A tryptophan on a target loop offers its broad ring to the binder, beside an exposed strand edge and a small, largely nonpolar helical surface. The target is an FAD/NAD(P)-binding domain-containing oxidoreductase from Actinomycetes, and the binder is an 87-residue miniprotein. All structures and outcomes here are a model's predictions, plausible but not verified by measurement.

Target sequence: MADELPSGAEVEVRGPLGNWFVWRSEQTEPVLLVAGGSGFVPLAAMIRAHREAASRSPFHLLYSVRTPDDVWYRDHLADGDSCLDVRIVYTRQAPPGSTRAPGRLTPDDLDASAAGLQPNSPIYVCGPTGFVESAGDLLLDLGRDPATIRTERFG

Starting binder: NNIMVITSSFDFELKDGREVHVFAIAYSENNLELHIEDKKGRLVKVWRKENGKPTLKVVEREIEVSLEDIKKIVEIALKHVKEVLKQ

Predicted structure:
């Protein structure tokens, strides 16, 4: 008799349970940030806050863009921040001398960026819907706990 | 240093019918960075409230969005902030 939430079950719930990111400077565990295109926007804000707080939490950024010209925030990503590990991958055109062929994220890309995480490390994924769905599936296939994966999608 | 960042995103239909996507970045209940974008470009604004008085500052303007729509977007973003702060 509890068939009640047919339309309620279809309504996207926006709020604290999964459609937004929170980062606090008191967090000490390593963090993985996975950005597709303009999905870097909210993750860049986390990186700026991490630096402002002088946090020692290891941040790992995996940033997927089409071409080198599409990299946002480039100068700040090139800084010598010992608590920020940056990997940029390209889907359409890589810089000269790159050893990774252009293409979408692979299990190897995520495994490399996840190497330093703990079981409870938060993972923040933001990008176009297809990117988020693919990255999320790859993270689950790699054994990451769904409770640690937060996603934001657009498009 | 106790710093918190709350980010959220949502789709929004402007009064004139355009569909936009919003990335809302809250540094506090009184300090928001809004990225409002469609396929033509983006509008980046900083909304701040000091002593009960709100201000809006344009950081980047590739598209135009009415003040009426921006006020609604701010209201949605602040609801998300309040929901997070209840936890």
């Amino acid at each position: 008799m509890a068939d009640e939430l047919p339309s309620g079950a279809e309504v996207e719930v926006r709020g604290p349970l999964g459609n937004w990111f929170v980062w606090r400077s008191e967090q000490t565990e390593p963090v993985l940030l996975v950005a597709g295109g303009s999905g870097f926007v909210p993750l860049a804000a986390m990186i700026r806050a991490h630096r402002e707080a002088a946090s020692r939490s290891p941040f790992h950024l995996l940033y997927s863009v089409r071409t080198p010209d599409d990299v946002w925030y480039r100068d700040h990503l090139a800084d010598g921040d010992s608590c920020l590990d940056v990997r940029i991958v390209y889907t359409r055109q890589a810089p000269p001398g790159s050893t990774r062929a252009p293409g979408r994220l692979t299990p190897d890309d995520l495994d490399a960026s996840a190497a330093g995480l703990q079981p409870n490390s938060p993972i923040y994924v933001c990008g176009p819907t297809g990117f988020v769905e693919s990255a999320g599936d790859l993270l689950l296939d790699l054994g990451r706990d769904p409770a640690t994966i937060r996603t934001e999608r657009f498009g | 240093n106790n710093i918190m960042v709350i980010t959220s995103s949502f789709d929004f239909e402007l009064k004139d019918g355009r569909e936009v996507h919003v990335f809302a970045i809250a540094y506090s209940e009184n300090n928001l960075e809004l990225h409002i974008e469609d396929k033509k470009g983006r509008l980046v604004k900083v909304w701040r409230k000091e002593n009960g008085k709100p201000t809006l500052k344009v950081v980047e303007r590739e598209i135009e969005v009415s003040l009426e729509d921006i006020k609604k977007i701010v209201e949605i973003a602040l609801k998300h902030v309040k929901e997070v702060l209840k936890q």

The binder's first strand pairs with the target's Phe21 and Trp23 through backbone hydrogen bonds, while its next two strands cover the target's Val41, Pro42, Ala45 and Arg48. Each candidate edits the running best, initially this starting binder, and is compared with it.

## Candidate 1

Ile6Val and Ile25Val shorten side chains resting on the target's Val22 and Ala45. Glu33Met replaces the salt-bridge partner of target Arg48, and Gln87Ile alters a residue grazing target Leu17. Predicted affinity is lower, so the edits are dropped. Both valines keep their partners, but Met33 only brushes target Val41. The lost charge pair is a plausible cause.

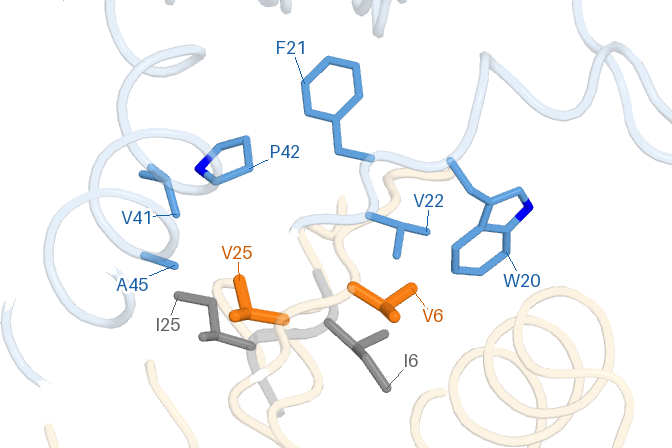
Ile6Val and Ile25Val near target Trp20, Val22 and Ala45, with old side chains gray, new ones orange and target residues blue. Here and below, any dashes link polar atoms that lie close in one sampled model; a bond that most other predictions lack is treated as absent in the text.

## Candidate 2

Ile3Val trims a residue lying against target Glu52 and Ala53, while Glu83Gln neutralizes one with no lasting contact. The candidate ranks about the same and is not kept. Val3 retains those partners and adds target Ala49. Its backbone still bonds to target Ser25, which may explain the tolerance.

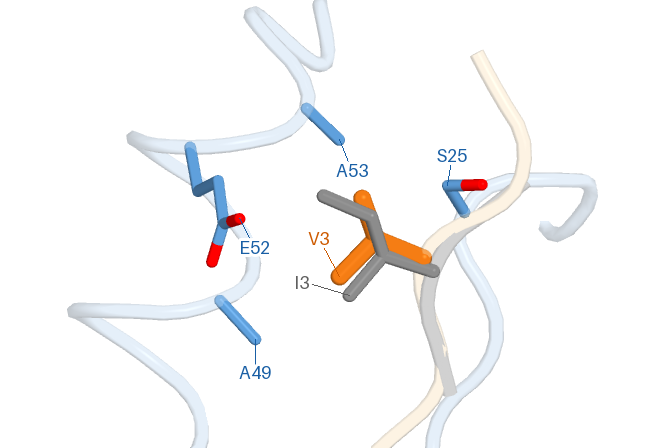
Ile3Val with target Ser25, Ala49, Glu52 and Ala53.

## Candidate 3

Ser8Val and Val84Ile change two residues touching target Trp20, the latter also touching Val22. The pair outperforms in silico and becomes the running best. Val8 merely grazes target Glu152, whereas Ile84 lies against target Leu17 and Trp20. A longer hydrocarbon may cover this patch better, and valine favors strand geometry, but the contributions cannot be separated.

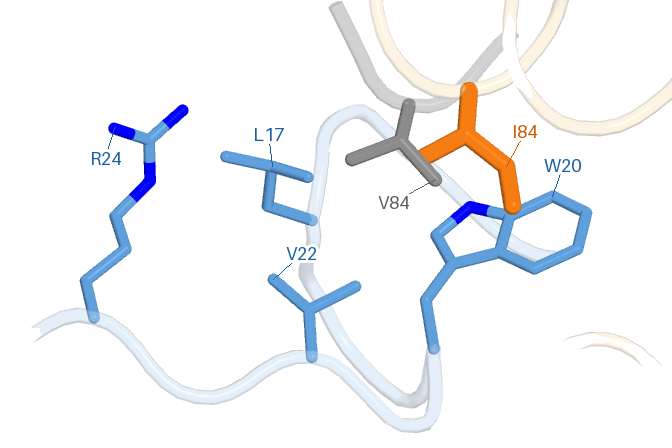
Val84Ile with target Leu17, Trp20, Val22 and Arg24.

## Candidate 4

Asn31Asp adds a charge away from the contacts, and His35Tyr enlarges a ring resting on target Val41. This candidate is predicted to bind worse and is set aside. Tyr35 still meets Val41 and Asp31 finds no partner, so the contacts leave the decline unexplained.

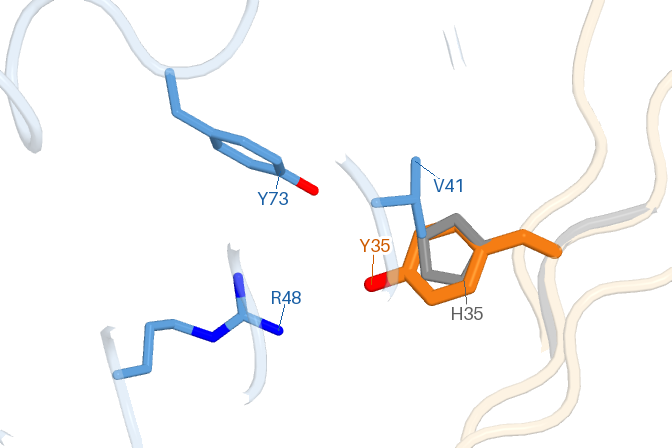
His35Tyr near target Val41, Arg48 and Tyr73, with the old binder laid onto the new pose.

## Candidate 5

Ile25Tyr places a ring where isoleucine covers target Val41, Pro42 and Ala45, and Glu33Trp replaces the partner of target Arg48. Asn1Val changes a residue whose backbone bonds to target Ser25, and Arg42Asp reverses a charge grazing target Trp72. The combination ranks far worse and is discarded. The model cannot place the binder reliably, perhaps because two bulky rings crowd the helix while the salt bridge is lost.

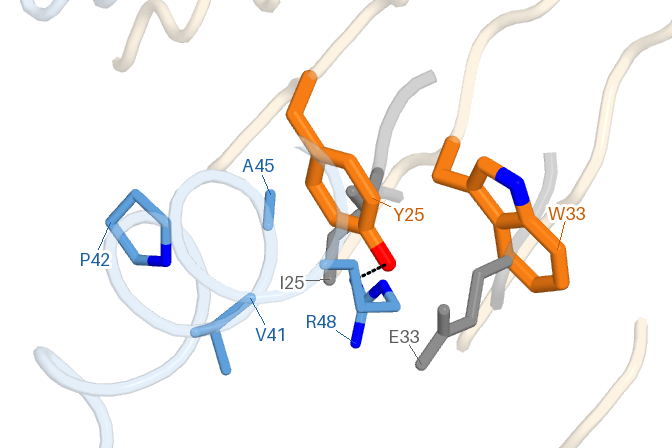
Ile25Tyr and Glu33Trp with target Val41, Pro42, Ala45 and Arg48.

## Candidate 6

Asn2His changes a hydrogen-bond partner of target Glu26. Tyr27Glu puts an acid where tyrosine skims target Ala45 and Arg48, Glu33Ile removes the acid paired with Arg48, and Arg42Glu reverses the charge near target Trp72. Predicted affinity is much lower, and nothing carries forward. His2 keeps its bond and Glu27 takes over the salt bridge, but the binder shifts, pulling its Phe23 off target Pro42 and its Ile25 off target Ala45. Relocating the charge pair may come at the expense of packing.

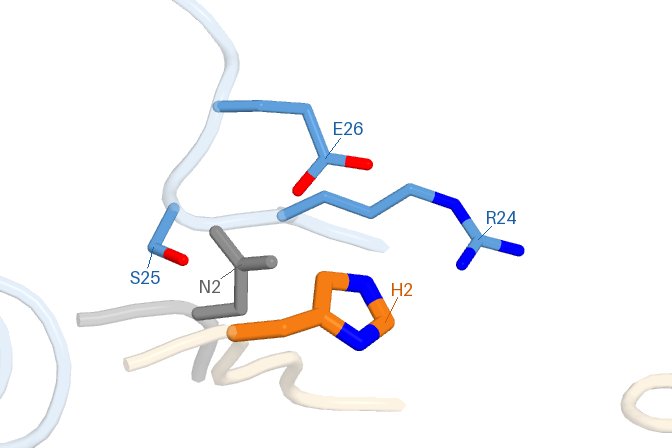
Asn2His with target Arg24, Ser25 and Glu26.

## Candidate 7

Thr7Asp charges a residue nestled against target Phe21 and Pro42, and Glu33Lys reverses the charge facing target Arg48. Ile3Val, by target Glu52 and Ala53, and Glu37Gln, close to target Ser38, accompany them. The candidate underperforms badly in silico and is dropped. No dependable binding arrangement emerges. Since Ile3Val was tolerated earlier, likelier causes are an acid in nonpolar surroundings and repulsion between lysine and arginine.

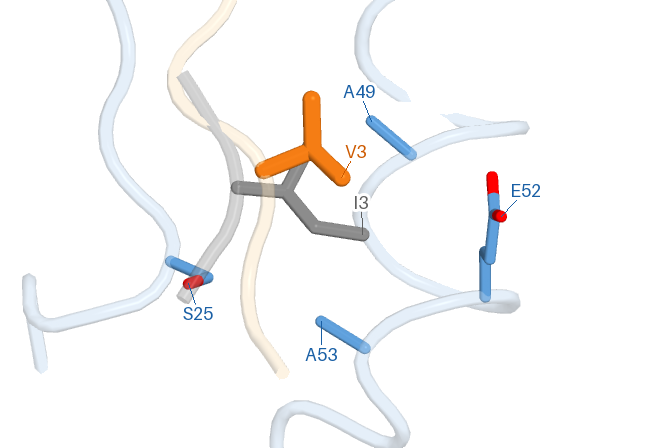
Ile3Val near target Ser25, Ala49, Glu52 and Ala53, with the variant laid onto the earlier design's pose.

## Candidate 8

Ile6Phe and His35Tyr enlarge residues lying on target Val22 and Val41, respectively. The pair is predicted to bind far worse, leaving the running best unchanged. Both rings keep those partners, but the binder moves on the target, suggesting that the added bulk is awkward to accommodate.

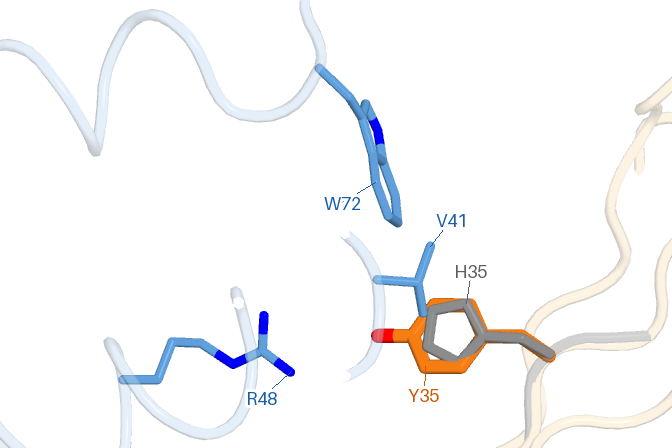
His35Tyr near target Val41, Arg48 and Trp72, with the old binder laid onto the new pose.

## Candidate 9

Phe23Pro removes a ring touching target Pro42, Cys126 and Phe154, while Ile25Tyr adds one over target Val41, Pro42 and Ala45. This candidate ranks much worse and is not kept. Its position on the target is uncertain. Proline lacks a backbone NH and may disrupt the strand as well as forfeit the aromatic packing, and tyrosine may be too large.

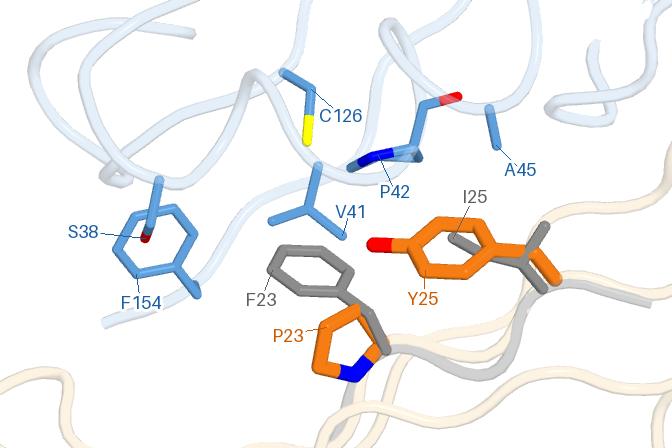
Phe23Pro and Ile25Tyr near target Val41, Pro42, Ala45, Cys126 and Phe154, with the variant laid onto the earlier design's pose.

## Candidate 10

Ile25Met changes the residue covering target Val41, Pro42 and Ala45, and Lys45Ala shortens one with no steady partner. Predicted affinity is higher, and both edits join the running best. Met25 keeps all three partners, and binder Val5 now reaches target Ala45. Flexible, unbranched methionine may mold itself to this surface, although removing the lysine could also contribute.

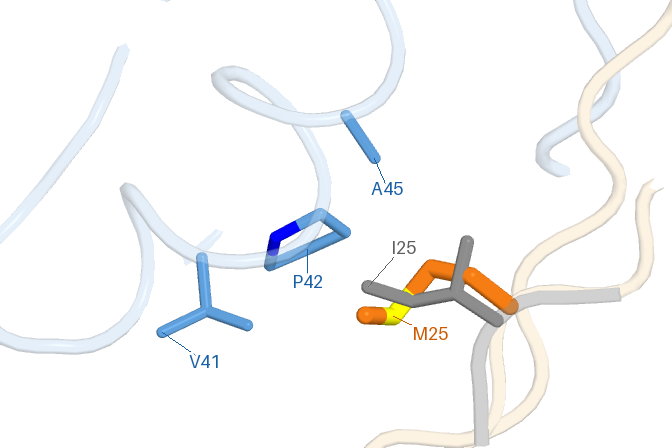
Ile25Met with target Val41, Pro42 and Ala45.

## Candidate 11

Thr7Val swaps a hydroxyl for a methyl against target Phe21 and Pro42. Arg42Ala removes a side chain resting on target Trp72, while Asn30Glu and Lys86Arg lie outside the contacts. The candidate is predicted to bind better, and all four edits carry forward. Val7 preserves the packing and the backbone bond to Phe21, and Ala42 loses touch with the target. Avoiding the burial of a polar hydroxyl is a reasonable explanation, though that edit is not isolated.

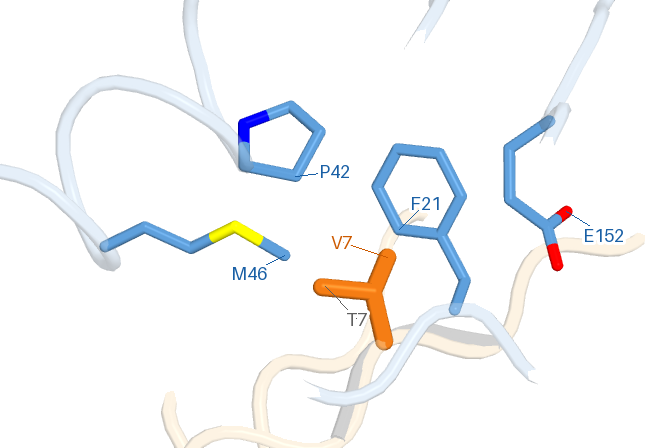
Thr7Val with target Phe21, Pro42, Met46 and Glu152.

## Candidate 12

His35Tyr alters a ring now touching target Val41 and Trp72, and Asp16Ser changes a loop residue with no partner. The ranking hardly moves, so the running best stands. Tyr35 keeps Val41 and trades Trp72 for target Ser38. Tyrosine can apparently fit in this background, so it cannot simply be blamed for the earlier declines.

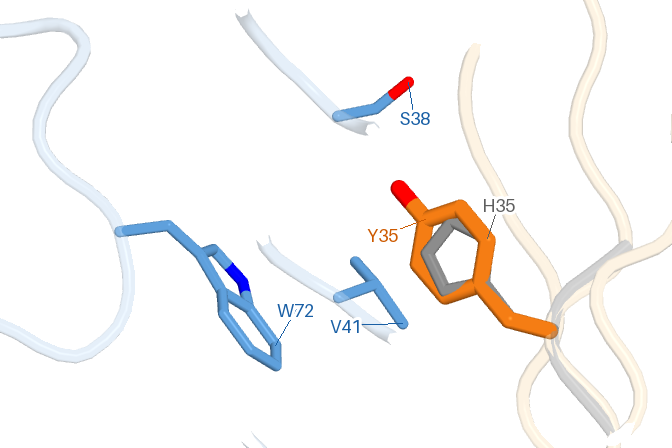
His35Tyr with target Ser38, Val41 and Trp72.

## Candidate 13

Ile6Met changes the residue on target Val22, and Leu85Arg charges one that grazes target Arg24. Predicted affinity is essentially unchanged, and neither edit is kept. Met6 maintains the contact, while Arg85 sits near the like-charged Arg24. Both effects may be small, or they may cancel.

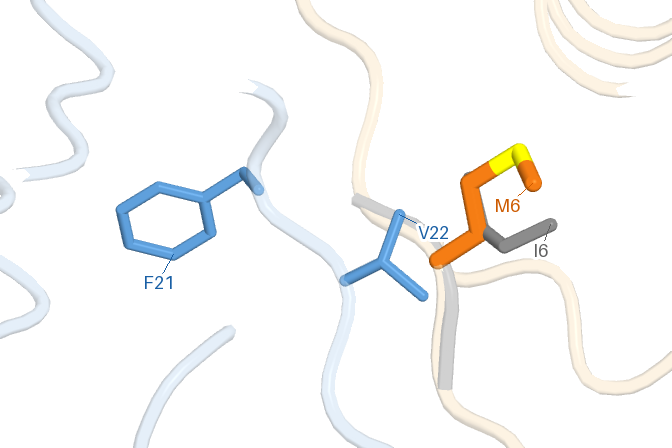
Ile6Met with target Phe21 and Val22.

## Candidate 14

Met4Leu, Val5Ala and Ile6Ala change consecutive strand residues touching target Arg24, Met46 and Val22, respectively, while Glu83Asp is off the interface. The candidate underperforms in silico and is set aside. Those contacts persist, but the binder shifts and its Asn2 releases target Glu26. Alanine buries less surface and favors strands less, which may loosen this edge.

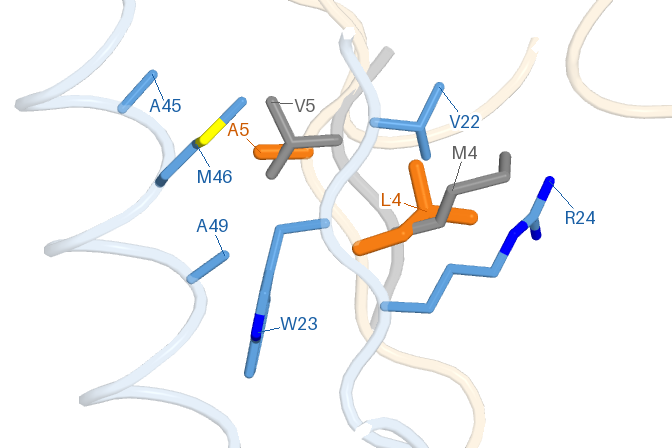
Met4Leu and Val5Ala with target Val22, Trp23, Arg24 and Met46.

## Candidate 15

Phe23Arg puts a charge among target Pro42, Cys126 and Phe154, and Glu37Ala removes a hydrogen-bond partner of target Ser38. The pair ranks far worse and is discarded. Arg23 bonds to the Ser38 backbone and keeps Pro42 and Phe154, but loses Cys126, while Ala37 has no partner. The new bond probably cannot repay the lost one and the cost of stripping water from a charge.

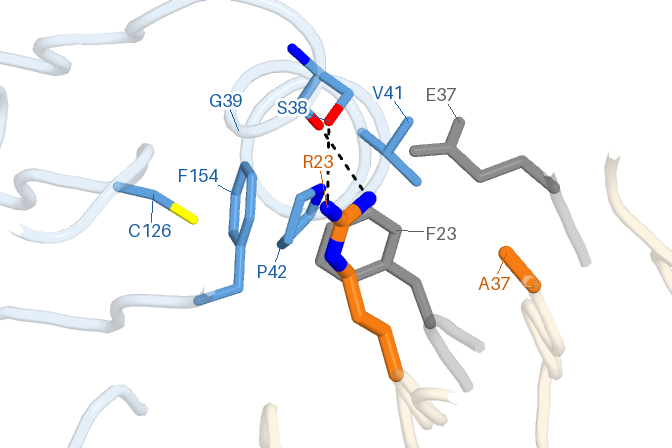
Phe23Arg and Glu37Ala with target Ser38, Pro42, Cys126 and Phe154.

## Candidate 16

Ile3Ala shrinks the residue against target Glu52 and Ala53, and Met25Phe puts a ring over target Val41, Pro42 and Ala45. Glu33Gln and Glu37Asp alter the partners of target Arg48 and Ser38. Predicted affinity is far lower, so the running best remains. Phe25 keeps its contacts, but Ala3 retains only backbone bonds, and both the salt bridge and the Ser38 bond vanish. These losses probably add up.

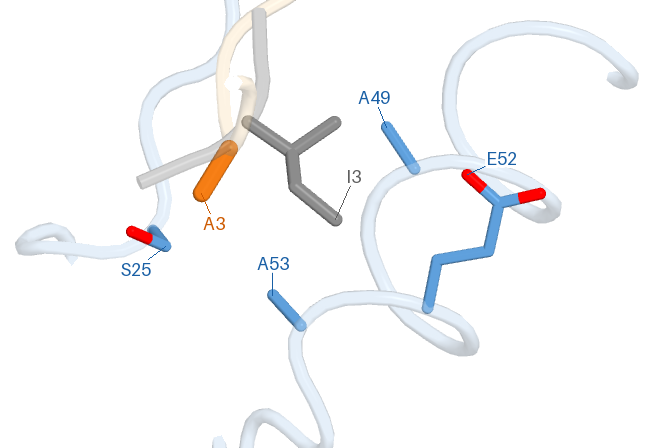
Ile3Ala with target Ser25, Ala49, Glu52 and Ala53.

## What the target wants

The best design overall is candidate 11, which carries Thr7Val, Ser8Val, Ile25Met, Asn30Glu, Arg42Ala, Lys45Ala, Val84Ile and Lys86Arg. It is predicted to bind far better than the starting binder.

Final binder: NNIMVIVVSFDFELKDGREVHVFAMAYSEENLELHIEDKKGALVAVWRKENGKPTLKVVEREIEVSLEDIKKIVEIALKHVKEILRQ

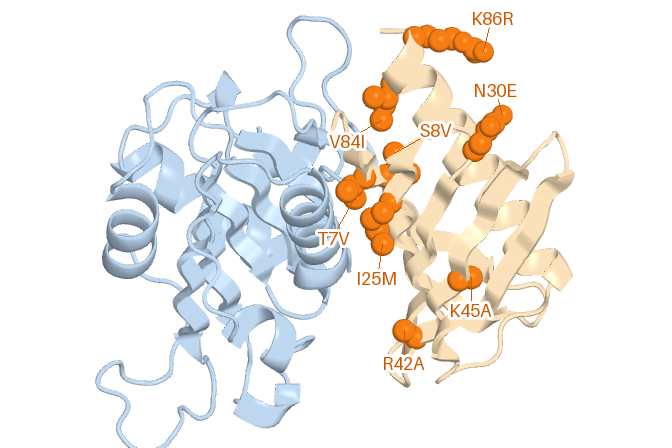
The final complex, with the target pale blue, the binder pale orange and side chains that differ from the start as orange spheres.

The predictions favor a binder strand whose positions 3, 5 and 7 make backbone bonds to target Ser25, Trp23 and Phe21. Medium nonpolar side chains suit this stretch: isoleucine or valine at 3, valine at 5 and 7, and isoleucine or methionine at 6. Alongside it, they favor phenylalanine at binder position 23 against target Pro42, Cys126 and Phe154, methionine at 25 over the target helix, and isoleucine at 84 on target Trp20.

Around this core, the model prefers binder Glu33 paired with target Arg48 and binder Glu37 bonded to target Ser38. Every candidate that replaces either ranks worse, though always with other edits present. Tyrosine at binder position 35 shows no advantage over histidine. With the same caution about combined edits, the predictions argue against charges at binder positions 7 and 23, proline at 23, aromatic rings at 6 and 25, and alanine along the pairing strand.